# Designing a nanobody against ribosomal protein eS24

The target was small ribosomal subunit protein eS24 from an unclassified Candidatus Bathyarchaeota archaeon.

Target sequence: MDIEVLEEFYNPLLERREVRFQVKHPGSATPERFKVRQALREVFNVDLDRLFILRLVTKTGMNVSEGICHIYENPENVKYLVPRHIYVKNLPPEERAKLKEAR

Starting nanobody, numbered sequentially along the chain: QVQLVETGGGLVQPGGSLRLSCTASGFTVKTHSMTWYRQAPGKQRELVAVIAGLNGKTNYTDSVRGRFTISRDNTKNMVYLQMNSLKPEDTAVYYCNVLDSDSWGQGTQVTVSS

Computed backbone of the complex, before any changes:
């Protein structure tokens, strides 16, 4: 997959980077969210505990997905600013599966 | 049903004060990060203040720091914005929302004019 950053805004009030991006995935379905998160980690050279995908949507009739991710300066703020449903969606698939079984 | 209703806007002279209120229903403000945004005519909506759901930590955009105070009343499920030392550039429609929500109410108009 190939990542292209479309826009980036720094939000000083939330101490986070707000990034709009594209994922090109020719010959493939929409990539798994955690795989995209790992690819974004490599693009931005940050730890996963600072990077969260808010949205990821495949454009109709194309092998391109568009998304929004947030990169937090301080990972301690993630506990307070990232809602649980977003945090869970960003977990590895095996960890998400464990949470579904427990609940 | 999640609903947020903003009230308390009005016309005020420069240097005056207003207190905006946000009544929440369908969810608990204590467990959510709550925000105030504003949108002046012809401009993009901007984040003004945030109160984090779990620890109550607040932050403000630089143009309002020291003049505005976000707070909440968890027993009434309400969020407030106390606005002091108002300036003409604070004129806008003010919106309350859950952080990162795309759903907006009608807001409340604040007009600061001599």
């Amino acid at each position: 997959m190939d990542i292209e950053v479309l826009e980036e805004f720094y939000n000083p009030l939330l101490e986070r980077r707000e990034v709009r991006f594209q994922v090109k995935h020719p010959g493939s379905a929409t990539p798994e969210r955690f795989k995209v998160r790992q690819a974004l980690r490599e693009v931005f050279n940050v730890d996963l505990d600072r990077l969260f995908i808010l949205r990821l949507v495949t454009k109709t009739g194309m092998n391109v997905s568009e998304g929004i991710c947030h990169i937090y300066e301080n990972p301690e703020n993630v506990k307070y600013l990232v809602p649980r449903h977003i945090y869970v969606k960003n977990l590895p698939p095996e960890e998400r599966a464990k949470l579904k079984e427990a609940r | 049903q999640v609903q947020l209703v903003e009230t308390g806007g009005g016309l005020v002279q420069p240097g005056g004060s207003l207190r905006l209120s946000c009544t929440a229903s369908g969810f608990t403000v204590k467990t959510h990060s709550m925000t105030w945004y504003r949108q002046a005519p012809g401009k993009q909506r901007e984040l003004v203040a945030v109160i984090a759901g779990l620890n109550g930590k607040t932050n403000y955009t630089d143009s309002v720091r020291g003049r505005f105070t976000i707070s909440r009343d968890n027993t009434k499920n309400m969020v407030y914005l106390q606005m002091n030392s108002l300036k003409p550039e604070d004129t806008a429609v003010y919106y309350c929302n859950v952080l990162d929500s795309d759903s907006w109410g009608q807001g409340t108009q604040v007009t600061v004019s001599s």

All structures and outcomes here were predicted by computer, and none was tested experimentally.

## Trial 1: Ser33Arg

Binder Ser33, in CDR1, hydrogen-bonded to the backbone of target Tyr80. The Ser33Arg variant showed greatly reduced predicted binding. It could not be placed reliably on the target, probably because arginine was too large for a spot so near the target backbone.

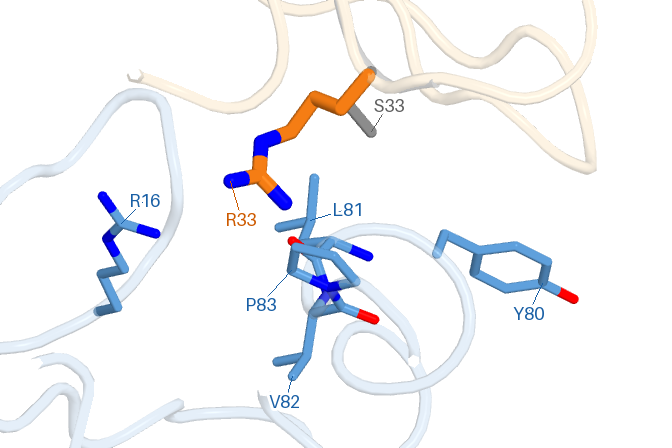
Ser33Arg overlaid on the parent pose near target Tyr80 and Leu81, with the old side chain gray, the new one orange and target residues blue. The close-ups each come from a single predicted structure, whose polar contacts are dashed; some don't hold up in repeat predictions, and the text doesn't count them.

## Trial 2: Asp102Ser

Binder Asp102, in CDR3, only grazed target Arg55. Following Asp102Ser, predicted binding was reduced, and the pose became uncertain. Even without close contact, the negative charge may have helped attract the arginine.

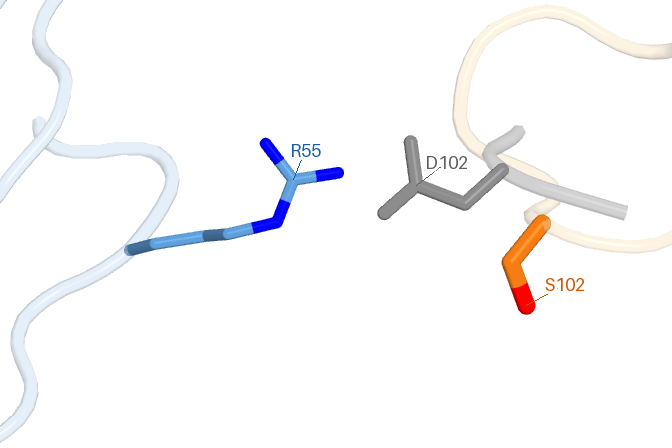
Asp102Ser overlaid on the parent pose beside target Arg55.

## Trial 3: Asn59Gln

In CDR2, binder Asn59 rested against target Leu13 and hydrogen-bonded to its backbone. Under Asn59Gln, the interaction was predicted to be disfavoured, and no clear binding mode emerged. Glutamine kept the amide, so its extra length was the likely problem.

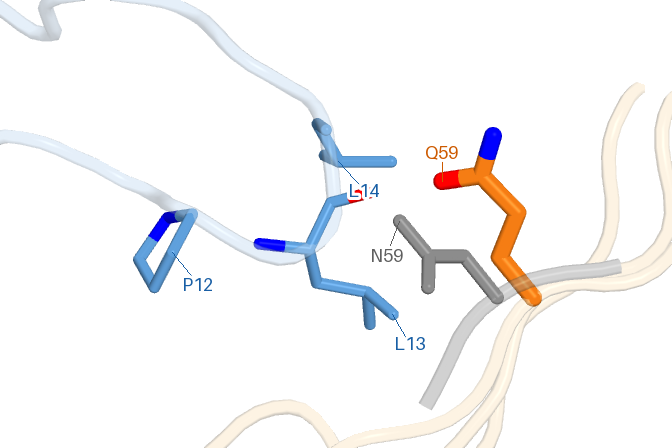
Asn59Gln with target Pro12, Leu13 and Leu14.

## Trial 4: Leu99Glu

Binder Leu99, in CDR3, nestled against target Leu14 and Leu81. In the model, Leu99Glu appeared to leave the nanobody worse at binding. Its placement was unreliable, plausibly because burying a carboxylate between leucines strips away water without supplying polar partners.

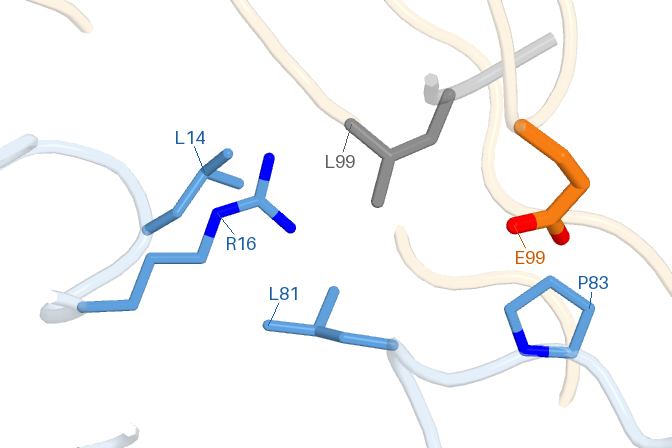
Leu99Glu overlaid on the parent pose near target Leu14, Arg16 and Leu81.

## Trial 5: Asn59Glu

Asn59Glu put an acid where the binder's amide had bonded to the backbone of target Leu13. Predicted affinity decreased sharply relative to the parent sequence, with no dependable pose. Glutamate probably compounded glutamine's excess length with a charge beside a hydrophobic residue.

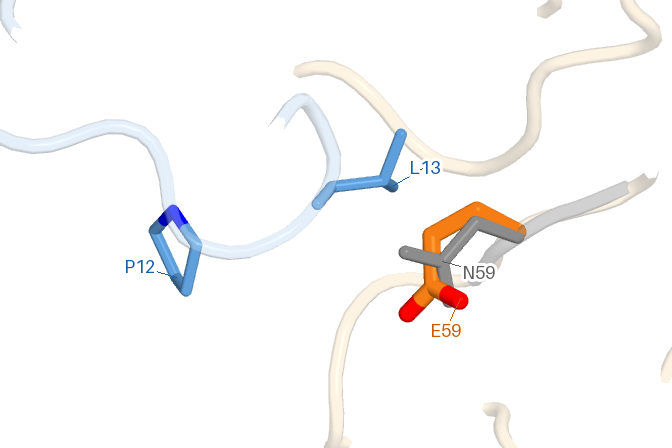
Asn59Glu overlaid on the parent pose beside target Pro12 and Leu13.

## Trial 6: Leu99Arg

This change gave a positive charge to binder position 99, where leucine touched target Leu14 and Leu81. The Leu99Arg variant showed much weaker predicted binding and no settled placement. With both charges faring poorly, the site seemed to prefer a nonpolar side chain.

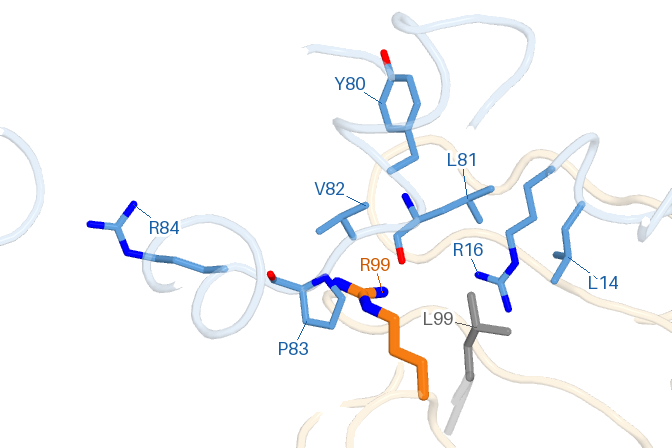
Leu99Arg overlaid on the parent pose near target Leu14, Arg16 and Leu81.

## Trial 7: Asn59Ser

Asn59Ser shortened the binder side chain that met target Leu13 and its backbone. Following this change, predicted binding was essentially unaltered, and the parent sequence was kept.

Ser59 still touched Leu13 but lacked the hydrogen bond, while binder Leu99 lost contact with target Leu14. Compactness apparently mattered more at position 59 than the bond did.

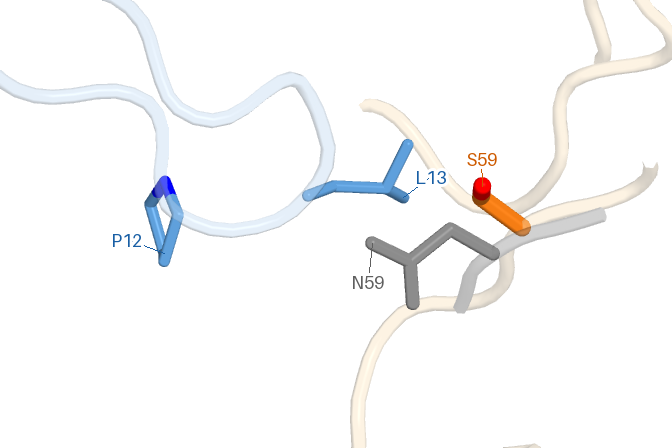
Asn59Ser with target Pro12 and Leu13.

## Trial 8: Asp100Tyr

Binder Asp100, in CDR3, formed a salt bridge with target Arg16. Under Asp100Tyr, the modelled interaction was strongly disfavoured, leaving no trustworthy pose. The lost charge, the bulky ring or both could have been responsible.

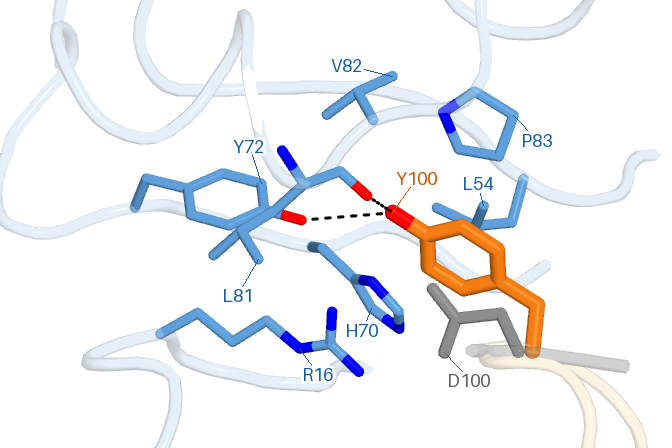
Asp100Tyr with target Arg16, Leu54 and His70.

## Trial 9: Asp100Asn

Asp100Asn kept the shape of the binder residue paired with target Arg16 but removed its charge. In the model, this appeared to leave the nanobody far worse at binding, with its position unresolved. Because the size hardly differed, the salt bridge itself looked important.

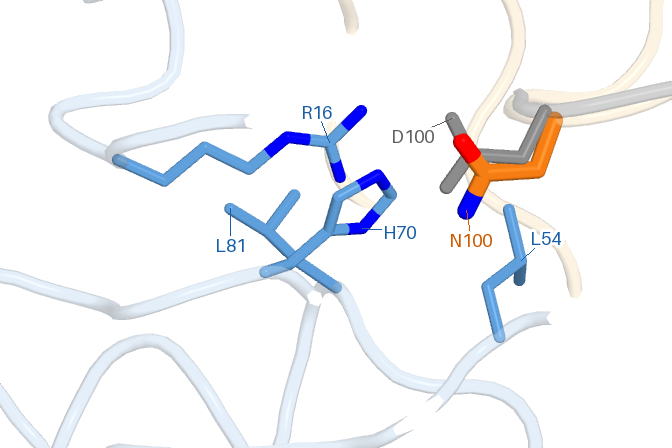
Asp100Asn overlaid on the parent pose near target Arg16, Leu54 and His70.

## Trial 10: Gly53Ala

Binder Gly53, in CDR2, brushed target Tyr80. With Gly53Ala, predicted affinity increased relative to the parent sequence, and the change was carried forward.

Ala53 made similarly faint contact, so the contacts did not explain the gain. Alanine allows fewer backbone conformations than glycine and may have steadied the loop.

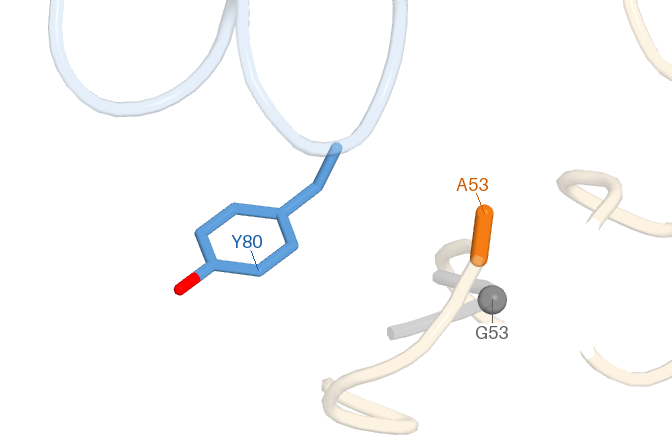
Gly53Ala beside target Tyr80.

## Trial 11: Ser33Ala

Ser33Ala removed the hydroxyl from the binder serine that bonded to the backbone of target Tyr80. The variant showed improved predicted binding and became the parent sequence.

Ala33 lay against target Leu81, while binder Ala53 now pressed against Tyr80 and shared a backbone-to-backbone hydrogen bond with it. A small nonpolar residue at position 33 probably let CDR2 settle closer, trading one hydrogen bond for another and adding packing.

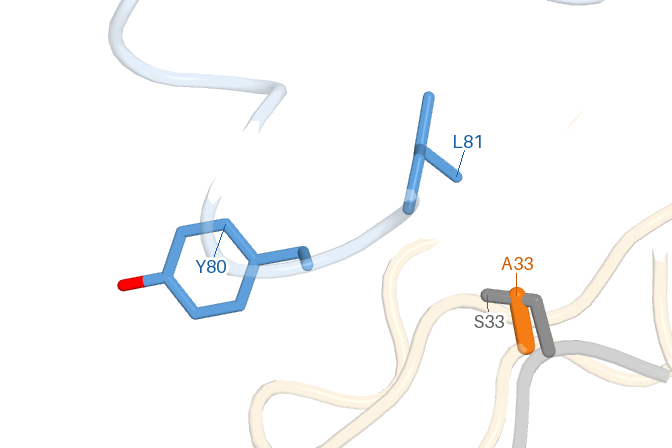
Ser33Ala with target Tyr80 and Leu81.

## Trial 12: Ala52Ile

Binder Ala52, in CDR2, sat against target Tyr80. Following Ala52Ile, predicted binding was greatly reduced.

Ile52 still touched Tyr80, but a backbone hydrogen bond between binder Asp100 and target Arg55 disappeared. Isoleucine branches right next to the main chain, and bulk there may have nudged the nanobody out of position.

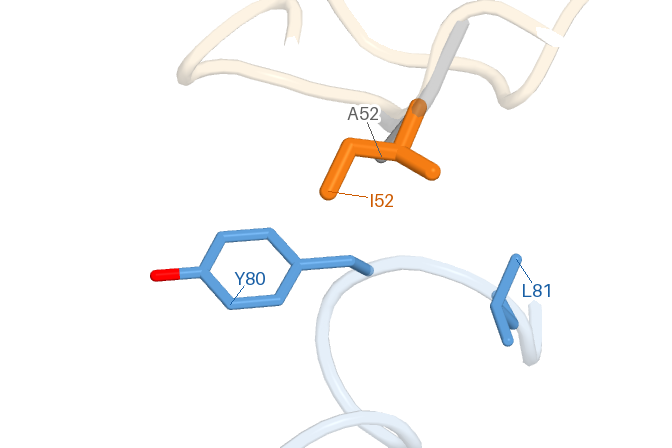
Ala52Ile with target Tyr80 and Leu81.

## Trial 13: Leu54Phe/Asp100Thr/Asp102Thr

In the parent sequence, binder Leu54, in CDR2, touched target Tyr80. Binder Asp100 paired with target Arg16, contacted the target's own Leu54 and made the backbone hydrogen bond to target Arg55. Binder Asp102 by now formed a salt bridge with that same Arg55.

Under Leu54Phe/Asp100Thr/Asp102Thr, the interaction was predicted to be heavily disfavoured, and no convincing complex emerged. Losing both acids was the likely cause, given the earlier single changes, but the effect of Leu54Phe could not be separated.

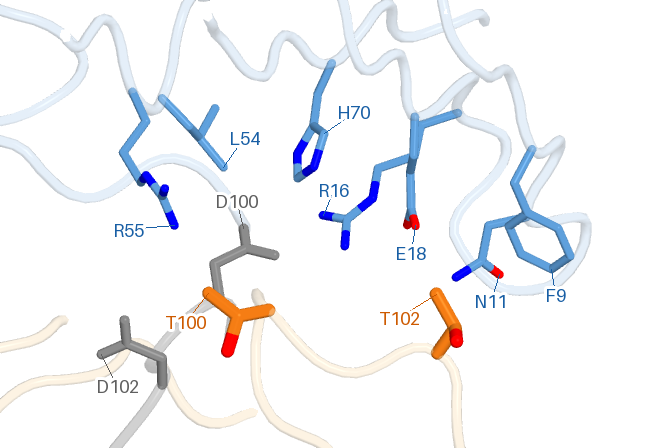
Asp100Thr and Asp102Thr with target Arg16, Leu54 and Arg55.

## Trial 14: Lys30Tyr/His32Tyr/Ala52Phe

Binder Lys30 and His32, in CDR1, had no consistent contact with the target, while Ala52 touched target Tyr80. In the model, Lys30Tyr/His32Tyr/Ala52Phe appeared to leave the nanobody better at binding, and all three changes were kept.

Phe52 spread across target Asn77, Tyr80 and Leu81, Tyr32 reached target Pro83, and Tyr30 found no regular partner. Target Leu13 gained contact with binder framework residue Thr61 and lost it with binder Val50.

The broader aromatic packing probably helped, although no single change could be credited. Unlike isoleucine, phenylalanine carries its bulk beyond an unbranched first carbon, which may explain why it fitted.

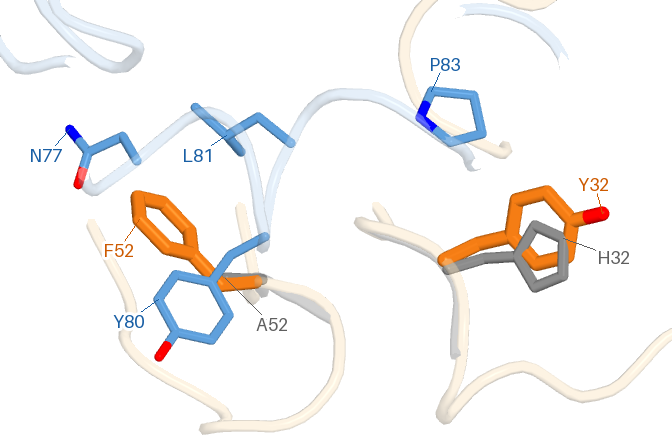
Ala52Phe and His32Tyr with target Asn77, Tyr80, Leu81 and Pro83.

## Trial 15: Phe52Ser/Asn55Tyr/Leu99Tyr

Binder Phe52 covered target Asn77, Tyr80 and Leu81, and its CDR2 neighbour Asn55 also touched Tyr80. Binder Leu99 met target Leu14 and Leu81. With Phe52Ser/Asn55Tyr/Leu99Tyr, predicted affinity fell far below that of the parent sequence.

The pose was too uncertain to read contacts from. Serine may have given up useful packing, and either tyrosine may have crowded the interface, but these effects could not be told apart.

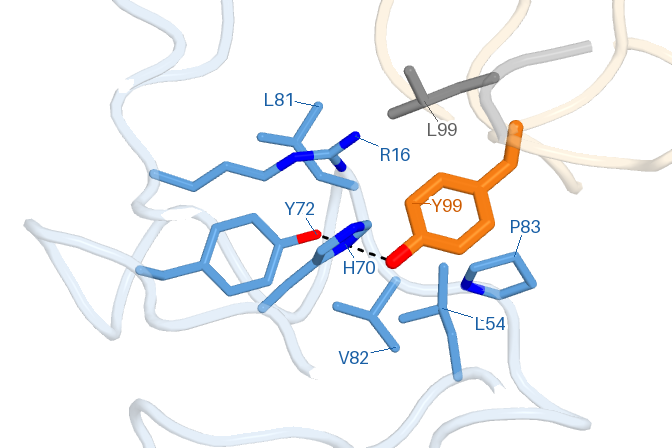
Leu99Tyr with target Arg16, Leu81 and Pro83.

## Trial 16: Phe52Lys

Phe52Lys replaced the binder ring lying on target Asn77, Tyr80 and Leu81 with a flexible, charged chain. The variant showed roughly unchanged predicted binding, so Phe52 stayed.

Lys52 leaned on Tyr80 and Leu81 and hydrogen-bonded to Asn77. Its hydrocarbon stem apparently stood in for the ring, suggesting that reach mattered more than aromaticity.

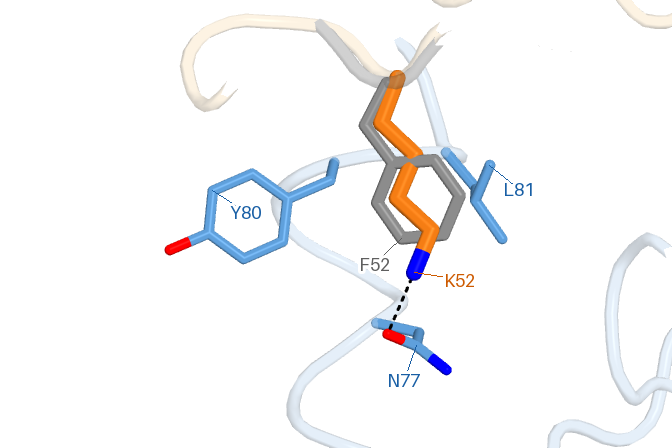
Phe52Lys with target Asn77, Tyr80 and Leu81.

## The final design

The best design came from trial 14 and carried Lys30Tyr/His32Tyr/Ser33Ala/Ala52Phe/Gly53Ala. Its predicted binding was far better than the starting nanobody's, and its interface was modelled with confidence.

Final sequence: QVQLVETGGGLVQPGGSLRLSCTASGFTVYTYAMTWYRQAPGKQRELVAVIFALNGKTNYTDSVRGRFTISRDNTKNMVYLQMNSLKPEDTAVYYCNVLDSDSWGQGTQVTVSS

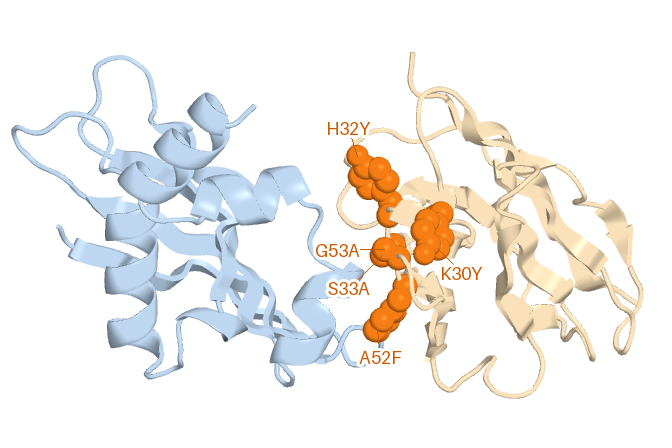
The final complex, with the target pale blue, the binder pale orange and side chains that differ from the start as orange spheres.

## What this target wants from a binder

The predictions favoured close packing around the target helix bearing Asn77, Tyr80 and Leu81. That meant alanine at binder positions 33 and 53, and a long side chain without early branching at 52, either phenylalanine or lysine. Binder Leu54, Asn55 and Tyr32 added contacts on or near this helix, though none was tested alone.

At target Leu13 and Leu14, they favoured a compact, neutral residue at binder position 59, alongside contacts from binder Leu47, Val50 and Thr61. Nonpolar binder Leu99 linked this patch to the helix. Binder Asp100 and, less decisively, Asp102 supplied the preferred negative charge near target Arg16 and Arg55.

The predictions argued against removing those acids, placing a charge at binder position 99, lengthening the side chain at 59, or using arginine at 33 or isoleucine at 52.